Side-chain chemistry of a minibinder for a Serratia transcriptional regulator

The surface covered by this binder, on a helix-turn-helix transcriptional regulator from Serratia, was formed by helices and adjoining loops carrying aromatic, aliphatic, polar and charged side chains. The binder was a helical protein of 65 residues. All structures and binding effects were computed, not measured.

Target sequence: MSINIKVITENYYFFIGIKEYLQNDEREVSHIDFHELNSTPRNNLKSDDVYIFYTLNYINEILLLISTNPLPGRLIVIPVNNRSNFNIAFEKNILLDPHASVKNILDKITEDFEHEKQPIDLQKGKLTKREKTILTHTINGMNATSISQFLCISIKTVYTHRRNAFIKLGGRNMFEVWPVRKEVLRMAIY

Starting binder sequence: PTKEEREQQELLKSFQKFFREAVEHYGGPEGIQGEPDNQVNAALANLKSEKVKEMFLEFVKEELQ

Modelled complex:
Amino acid sequence: MSINIKVITENYYFFIGIKEYLQNDEREVSHIDFHELNSTPRNNLKSDDVYIFYTLNYINEILLLISTNPLPGRLIVIPVNNRSNFNIAFEKNILLDPHASVKNILDKITEDFEHEKQPIDLQKGKLTKREKTILTHTINGMNATSISQFLCISIKTVYTHRRNAFIKLGGRNMFEVWPVRKEVLRMAIY
Amino acid sequence: PTKEEREQQELLKSFQKFFREAVEHYGGPEGIQGEPDNQVNAALANLKSEKVKEMFLEFVKEELQ
Repeated sequence: MSINIKVITENYYFFIGIKEYLQNDEREVSHIDFHELNSTPRNNLKSDDVYIFYTLNYINEILLLISTNPLPGRLIVIPVNNRSNFNIAFEKNILLDPHASVKNILDKITEDFEHEKQPIDLQKGKLTKREKTILTHTINGMNATSISQFLCISIKTVYTHRRNAFIKLGGRNMFEVWPVRKEVLRMAIY
Repeated sequence: PTKEEREQQELLKSFQKFFREAVEHYGGPEGIQGEPDNQVNAALANLKSEKVKEMFLEFVKEELQ
């Protein structure tokens, strides 16, 4: 039986290291450039494949959260750091330590392969229509008072929706999510 | 001014608005919690021009007085 392992990373040397350790007659290791992930049709993601996500850039983590749903059932994430907001979008059982060794990765693949896998559901981490609307107005320069008047909702409700949206994007404030603002605006159209 | 300089000045204006709102809510969930504030650090990470970074830091000093 042959297992397809796809390494999603902008770090080509990380991919080479994983391939050197894991590739054999039973495991085929290939690379997915992170920029290609946003352009890949979701129906091309196979449930039997193993996906290893590795990045040193939290912006790429945010892009992963907003670009995919559902994720393949065999996903392993090596996060940039131990940020608490990330737990909302990813179950702890797919997160490895930021300093995980290749042996830790192989042990996790072996464990997950021996268990039936379900696609990872990001619905609880997905932005609601109201959250998208409020983020769009915020990115375009409106403050919470102006948004509350425009939408005819309380300012407290605006803050609640905006805070929930930031948390779902893995950020704490507008400055931390600013690098992905174009992707947020694109998502808000649909 | 160059296109890049104009874009950095527009980003500065947006960030000043965001920061002013955070100061208005000092101590609250979306406001400034204390010093040093991670919002200032995140804003600086998005600003590329050293001149614009200095302008933002001076603005921060003025708003926190």

Each mutant was made from, and compared with, the best design so far, called the parent. Edits always refer to the binder.

For E30Y, the computed result was far weaker binding. Binder E30, on helix 2, had rested against target Y159, formed a salt bridge with R162 and hydrogen-bonded to the R163 backbone. The mutant could not be placed reliably, so lost charge and added bulk were only plausible causes.

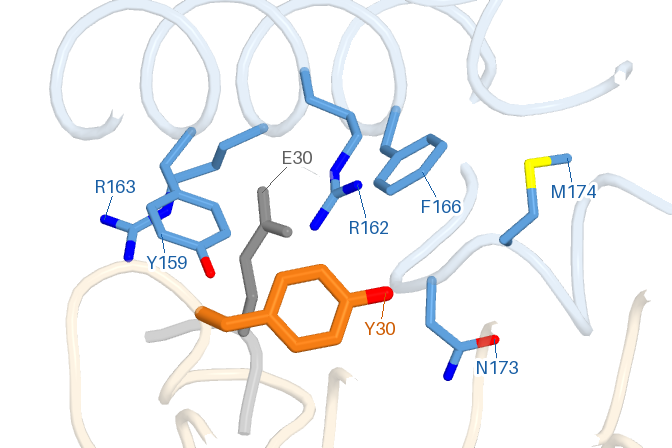
E30Y near target Y159, R162 and R163, with the old side chain gray, the new one orange and target residues blue. Dashes in these pictures mark polar contacts in a single prediction; the description keeps to bonds found in a majority of the models.

Relative to the parent, Q39M weakened the predicted association. The helix 2 glutamine had lain against target N173 and F175. Methionine gave no trustworthy bound structure, hinting that the polar amide suited this spot better.

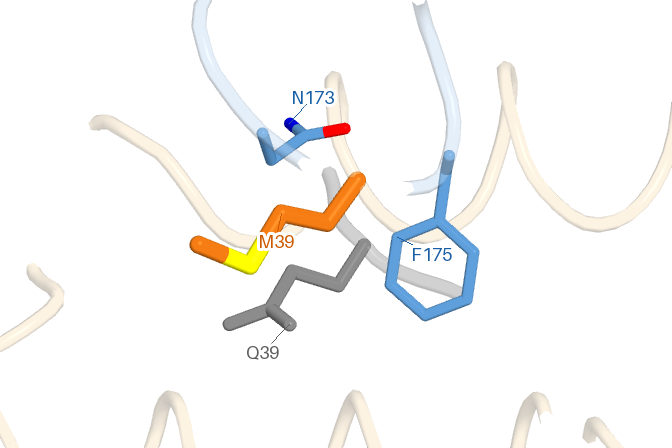
Q39M beside target N173 and F175.

Mutant H25E had higher predicted affinity than the parent. On helix 1, histidine had touched and hydrogen-bonded to target Y159. Glutamate stayed against that ring but traded the hydrogen bond for a salt bridge with target R163. A negative charge probably suited this arginine-rich patch, and H25E was carried forward.

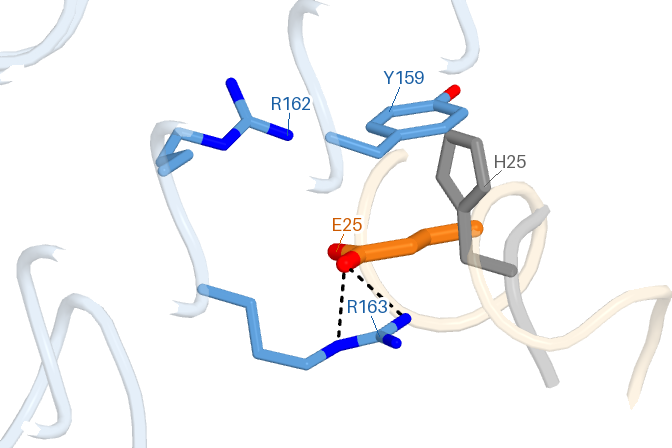
Superposed view of H25E with target Y159, R162 and R163.

The A43W mutant's modelled grip was far looser than the parent's. Binder A43, on helix 2, had set its methyl group against target F175. No dependable complex emerged with tryptophan, whose ring system presumably did not fit the space.

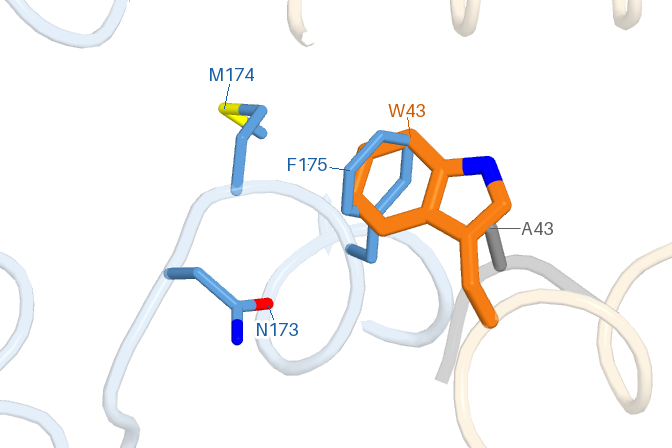
Superposed view of A43W with target N173, M174 and F175.

Swapped into the parent, E25Y greatly impaired predicted binding. Glutamate had contacted target Y159 and paired with R163. The tyrosine's contacts were uncertain, but a neutral ring could not have preserved that salt bridge.

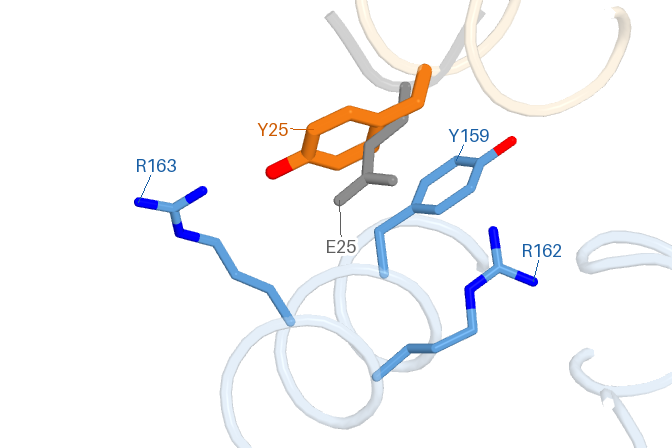
E25Y near target Y159, R162 and R163.

After Y26V, the binder was predicted to hold on far more loosely than the parent. Binder Y26, on helix 1, had only grazed target R163, and the mutant's placement was unclear, so the contacts did not explain the loss. Valine, small and less comfortable in helices, may have disturbed the binder's own structure.

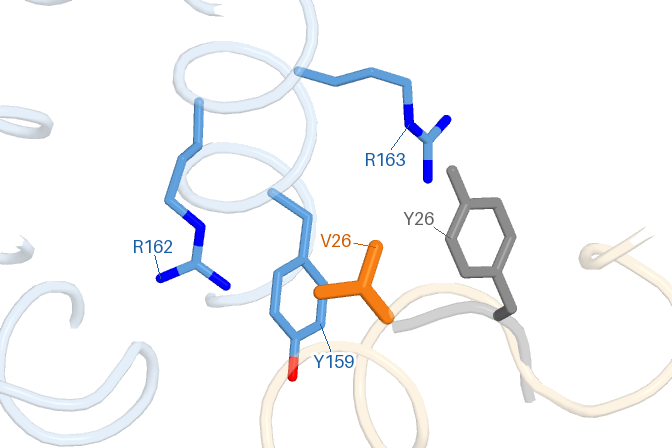
Superposed view of Y26V with target Y159, R162 and R163.

For P36K, the computation gave tighter binding. Neither proline nor lysine at this helix 2 position touched the target consistently, leaving no direct explanation. An effect on the backbone or the overall charge was possible. P36K joined H25E in the parent.

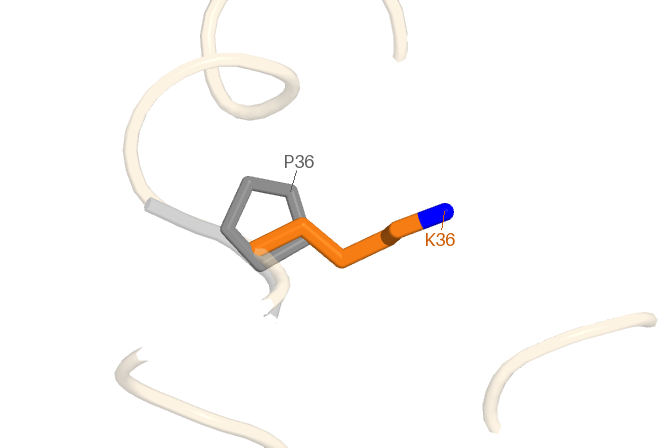
P36K, with no target residue near enough to draw.

Together, K17Y and E25L greatly weakened the predicted association. In the parent, binder K17 on helix 1 had hydrogen-bonded to the backbone of target G141, while binder E25 touched target Y159 and formed salt bridges with R162 and R163. The mutant had no well-defined binding mode. Losing the acid was a likely cause, as with E25Y, but the two edits were not separated.

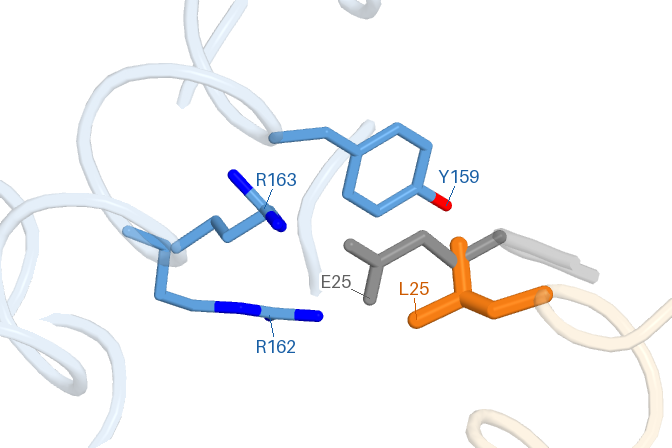
E25L beside target Y159, R162 and R163.

Predicted affinity for mutant A42Y was far lower than for the parent. This helix 2 alanine had nestled against target F175 and E176. The new complex could not be modelled with confidence, and crowding by the large ring seemed a reasonable explanation.

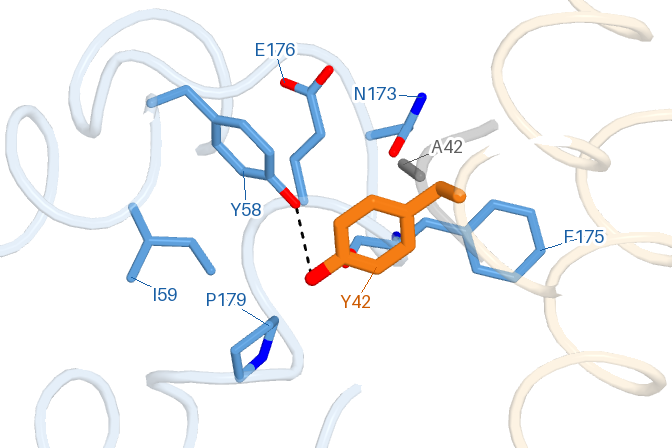
A42Y among target N173, F175, E176 and P179.

The N38Q mutant's computed grip was about the same as before. On helix 2, both amides lay against target R172 and hydrogen-bonded to it, so the extra methylene apparently mattered little, although binder A42 lost contact with target E176. The parent kept asparagine.

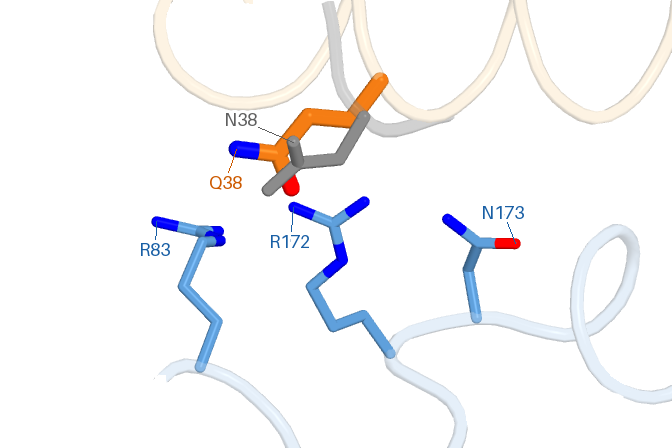
N38Q with target R83, R172 and N173.

Introduced into the parent, A43L severely impaired modelled binding. Alanine had fitted against target F175, whereas leucine yielded no reliable arrangement. Taken with A43W, this suggested a limit on size that even a hydrophobic, helix-friendly residue could not overcome.

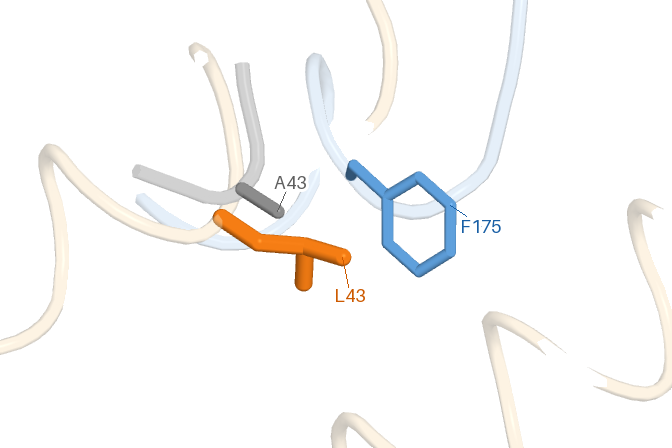
A43L next to target F175.

After A42S, the binder was expected to hold on about as tightly as the parent. Serine kept alanine's contacts with target F175 and E176 and added hydrogen bonds to R172, N173 and E176. Elsewhere, binder S14 met target W178 and binder F56 met target F175, while binder L11 and N38 stopped packing against target W178 and R172, respectively. The new bonds may only have repaid the cost of taking polar groups out of water. Alanine was retained.

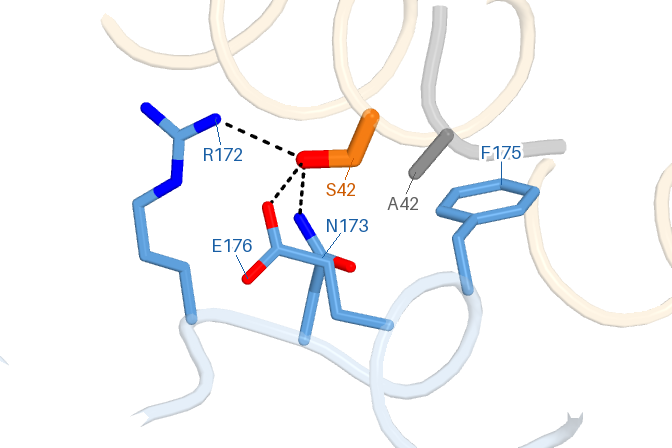
A42S among target R172, N173, F175 and E176.

For N46Y, computed binding was much weaker. Binder N46, on helix 2, had hydrogen-bonded to the backbone of target F175 and sat against target P179. How the mutant would meet the target remained unresolved. The much longer tyrosine probably could not reproduce the amide's close approach to the backbone, and asparagine stayed in the parent.

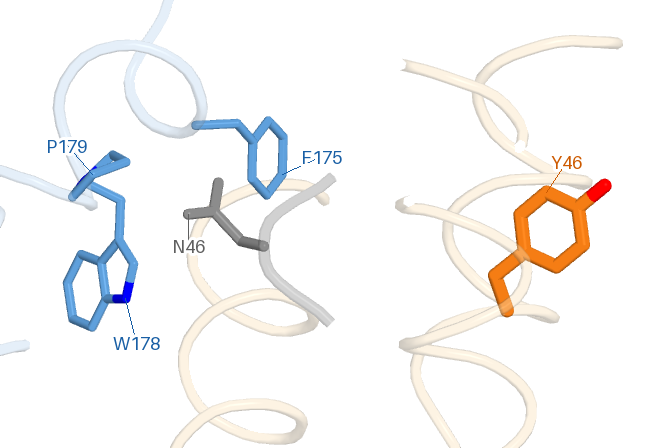
Superposed view of N46Y with target F175, W178 and P179.

Relative to the parent, S14L with K17M strengthened the predicted association. Both positions lay on helix 1. Serine had made no lasting target contact, whereas leucine reached target W178. Methionine gave up lysine's hydrogen bond to the target G141 backbone and lay along G141, M142 and N143. Binder F18 also gained contact with target T138, and binder E21 with target A144 and Y159. Burying more nonpolar surface probably helped, though neither edit could be credited alone. Both were carried forward.

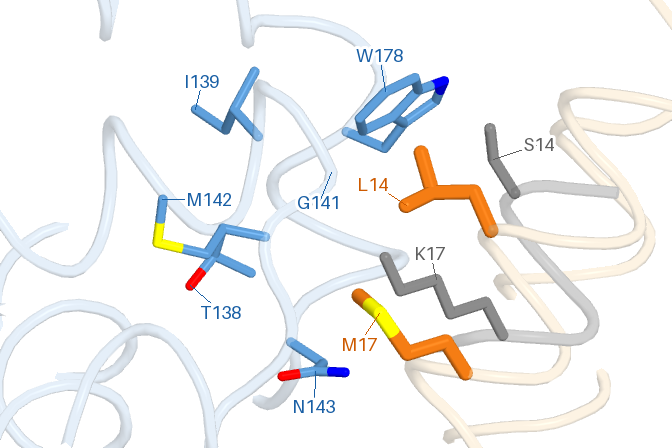
S14L and K17M near target G141, M142, N143 and W178.

Mutant F18G had lower predicted affinity than the parent. The helix 1 phenylalanine had pressed against target T138, M174, F175 and W178, while glycine only brushed M174 and F175. Binder L14 picked up contacts with target G141 and M174, and binder F15 with target M174, but these apparently did not make up for the missing ring. Glycine's flexibility may also have destabilized the helix.

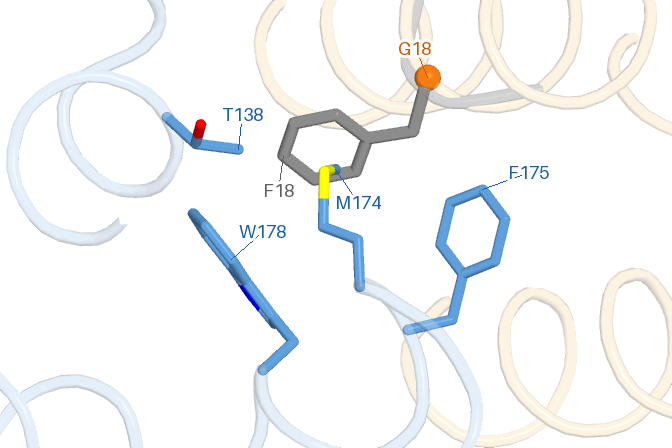
F18G with target T138, M174, F175 and W178.

With L14Y and F18S together, the modelled grip was looser than the parent's. Tyrosine kept leucine's contact with target W178, extended to G141 and M174, and hydrogen-bonded to the T138 backbone. Serine touched only target F175, giving up phenylalanine's contacts with T138, M174 and W178. Nearby, binder F15 reached target M174 and binder M17 lost target M142. Given F18G, removal of the phenylalanine was the likelier cause, although the tyrosine was never assessed alone. Neither edit was kept.

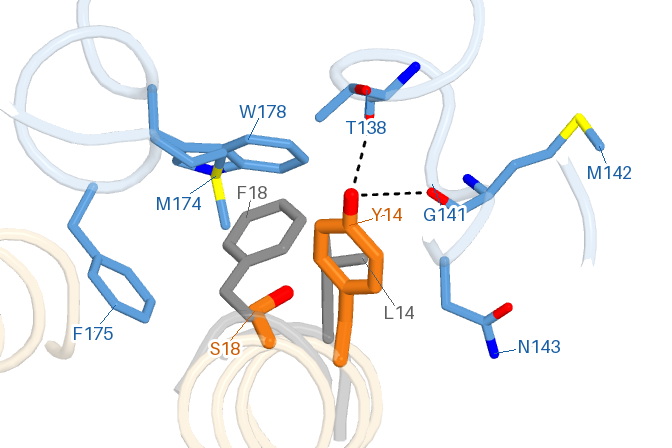
L14Y and F18S among target T138, G141, M174, F175 and W178.

The best design overall carried S14L, K17M, H25E and P36K. Its predicted binding was far stronger than that of the starting design, and its interface was modelled with confidence.

Final binder sequence: PTKEEREQQELLKLFQMFFREAVEEYGGPEGIQGEKDNQVNAALANLKSEKVKEMFLEFVKEELQ

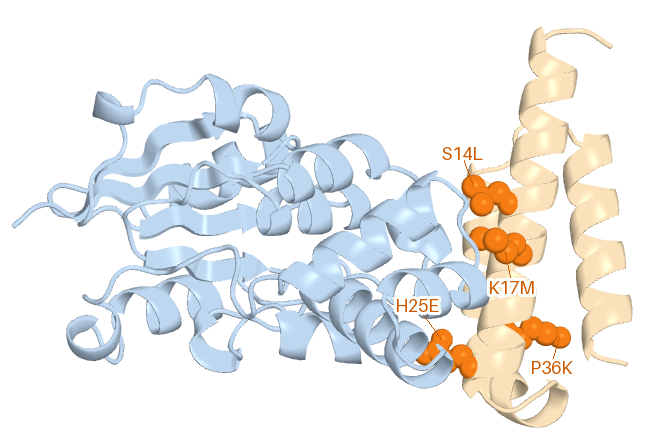
The whole final complex, with the target pale blue, the binder pale orange and side chains that differ from the start as orange spheres.

The predictions favored a nonpolar face on helix 1 over target M174, F175 and W178, built from binder L11, L14, F15 and F18, with binder M17 along the target loop from G141 to N143. Position 18 did best with its large hydrophobic ring. Farther along, the patch of target Y159, R162 and R163 favored acids: binder E21 and E25 formed salt bridges there, and glutamate was the best residue tried at position 25. Binder Y26 and E30 also fared better than their replacements.

On helix 2, the predictions favored small side chains against target F175, with alanine or serine at binder position 42 and alanine at 43. Around them sat the binder's amides, asparagine or glutamine at 38, glutamine at 39 and asparagine at 46, while lysine was preferred to proline at 36 despite making no consistent contact. The changes to avoid were bulk at 42, 43 or 46, loss of the acid at 25 or 30, methionine at 39, and small replacements for the rings at 18 and 26.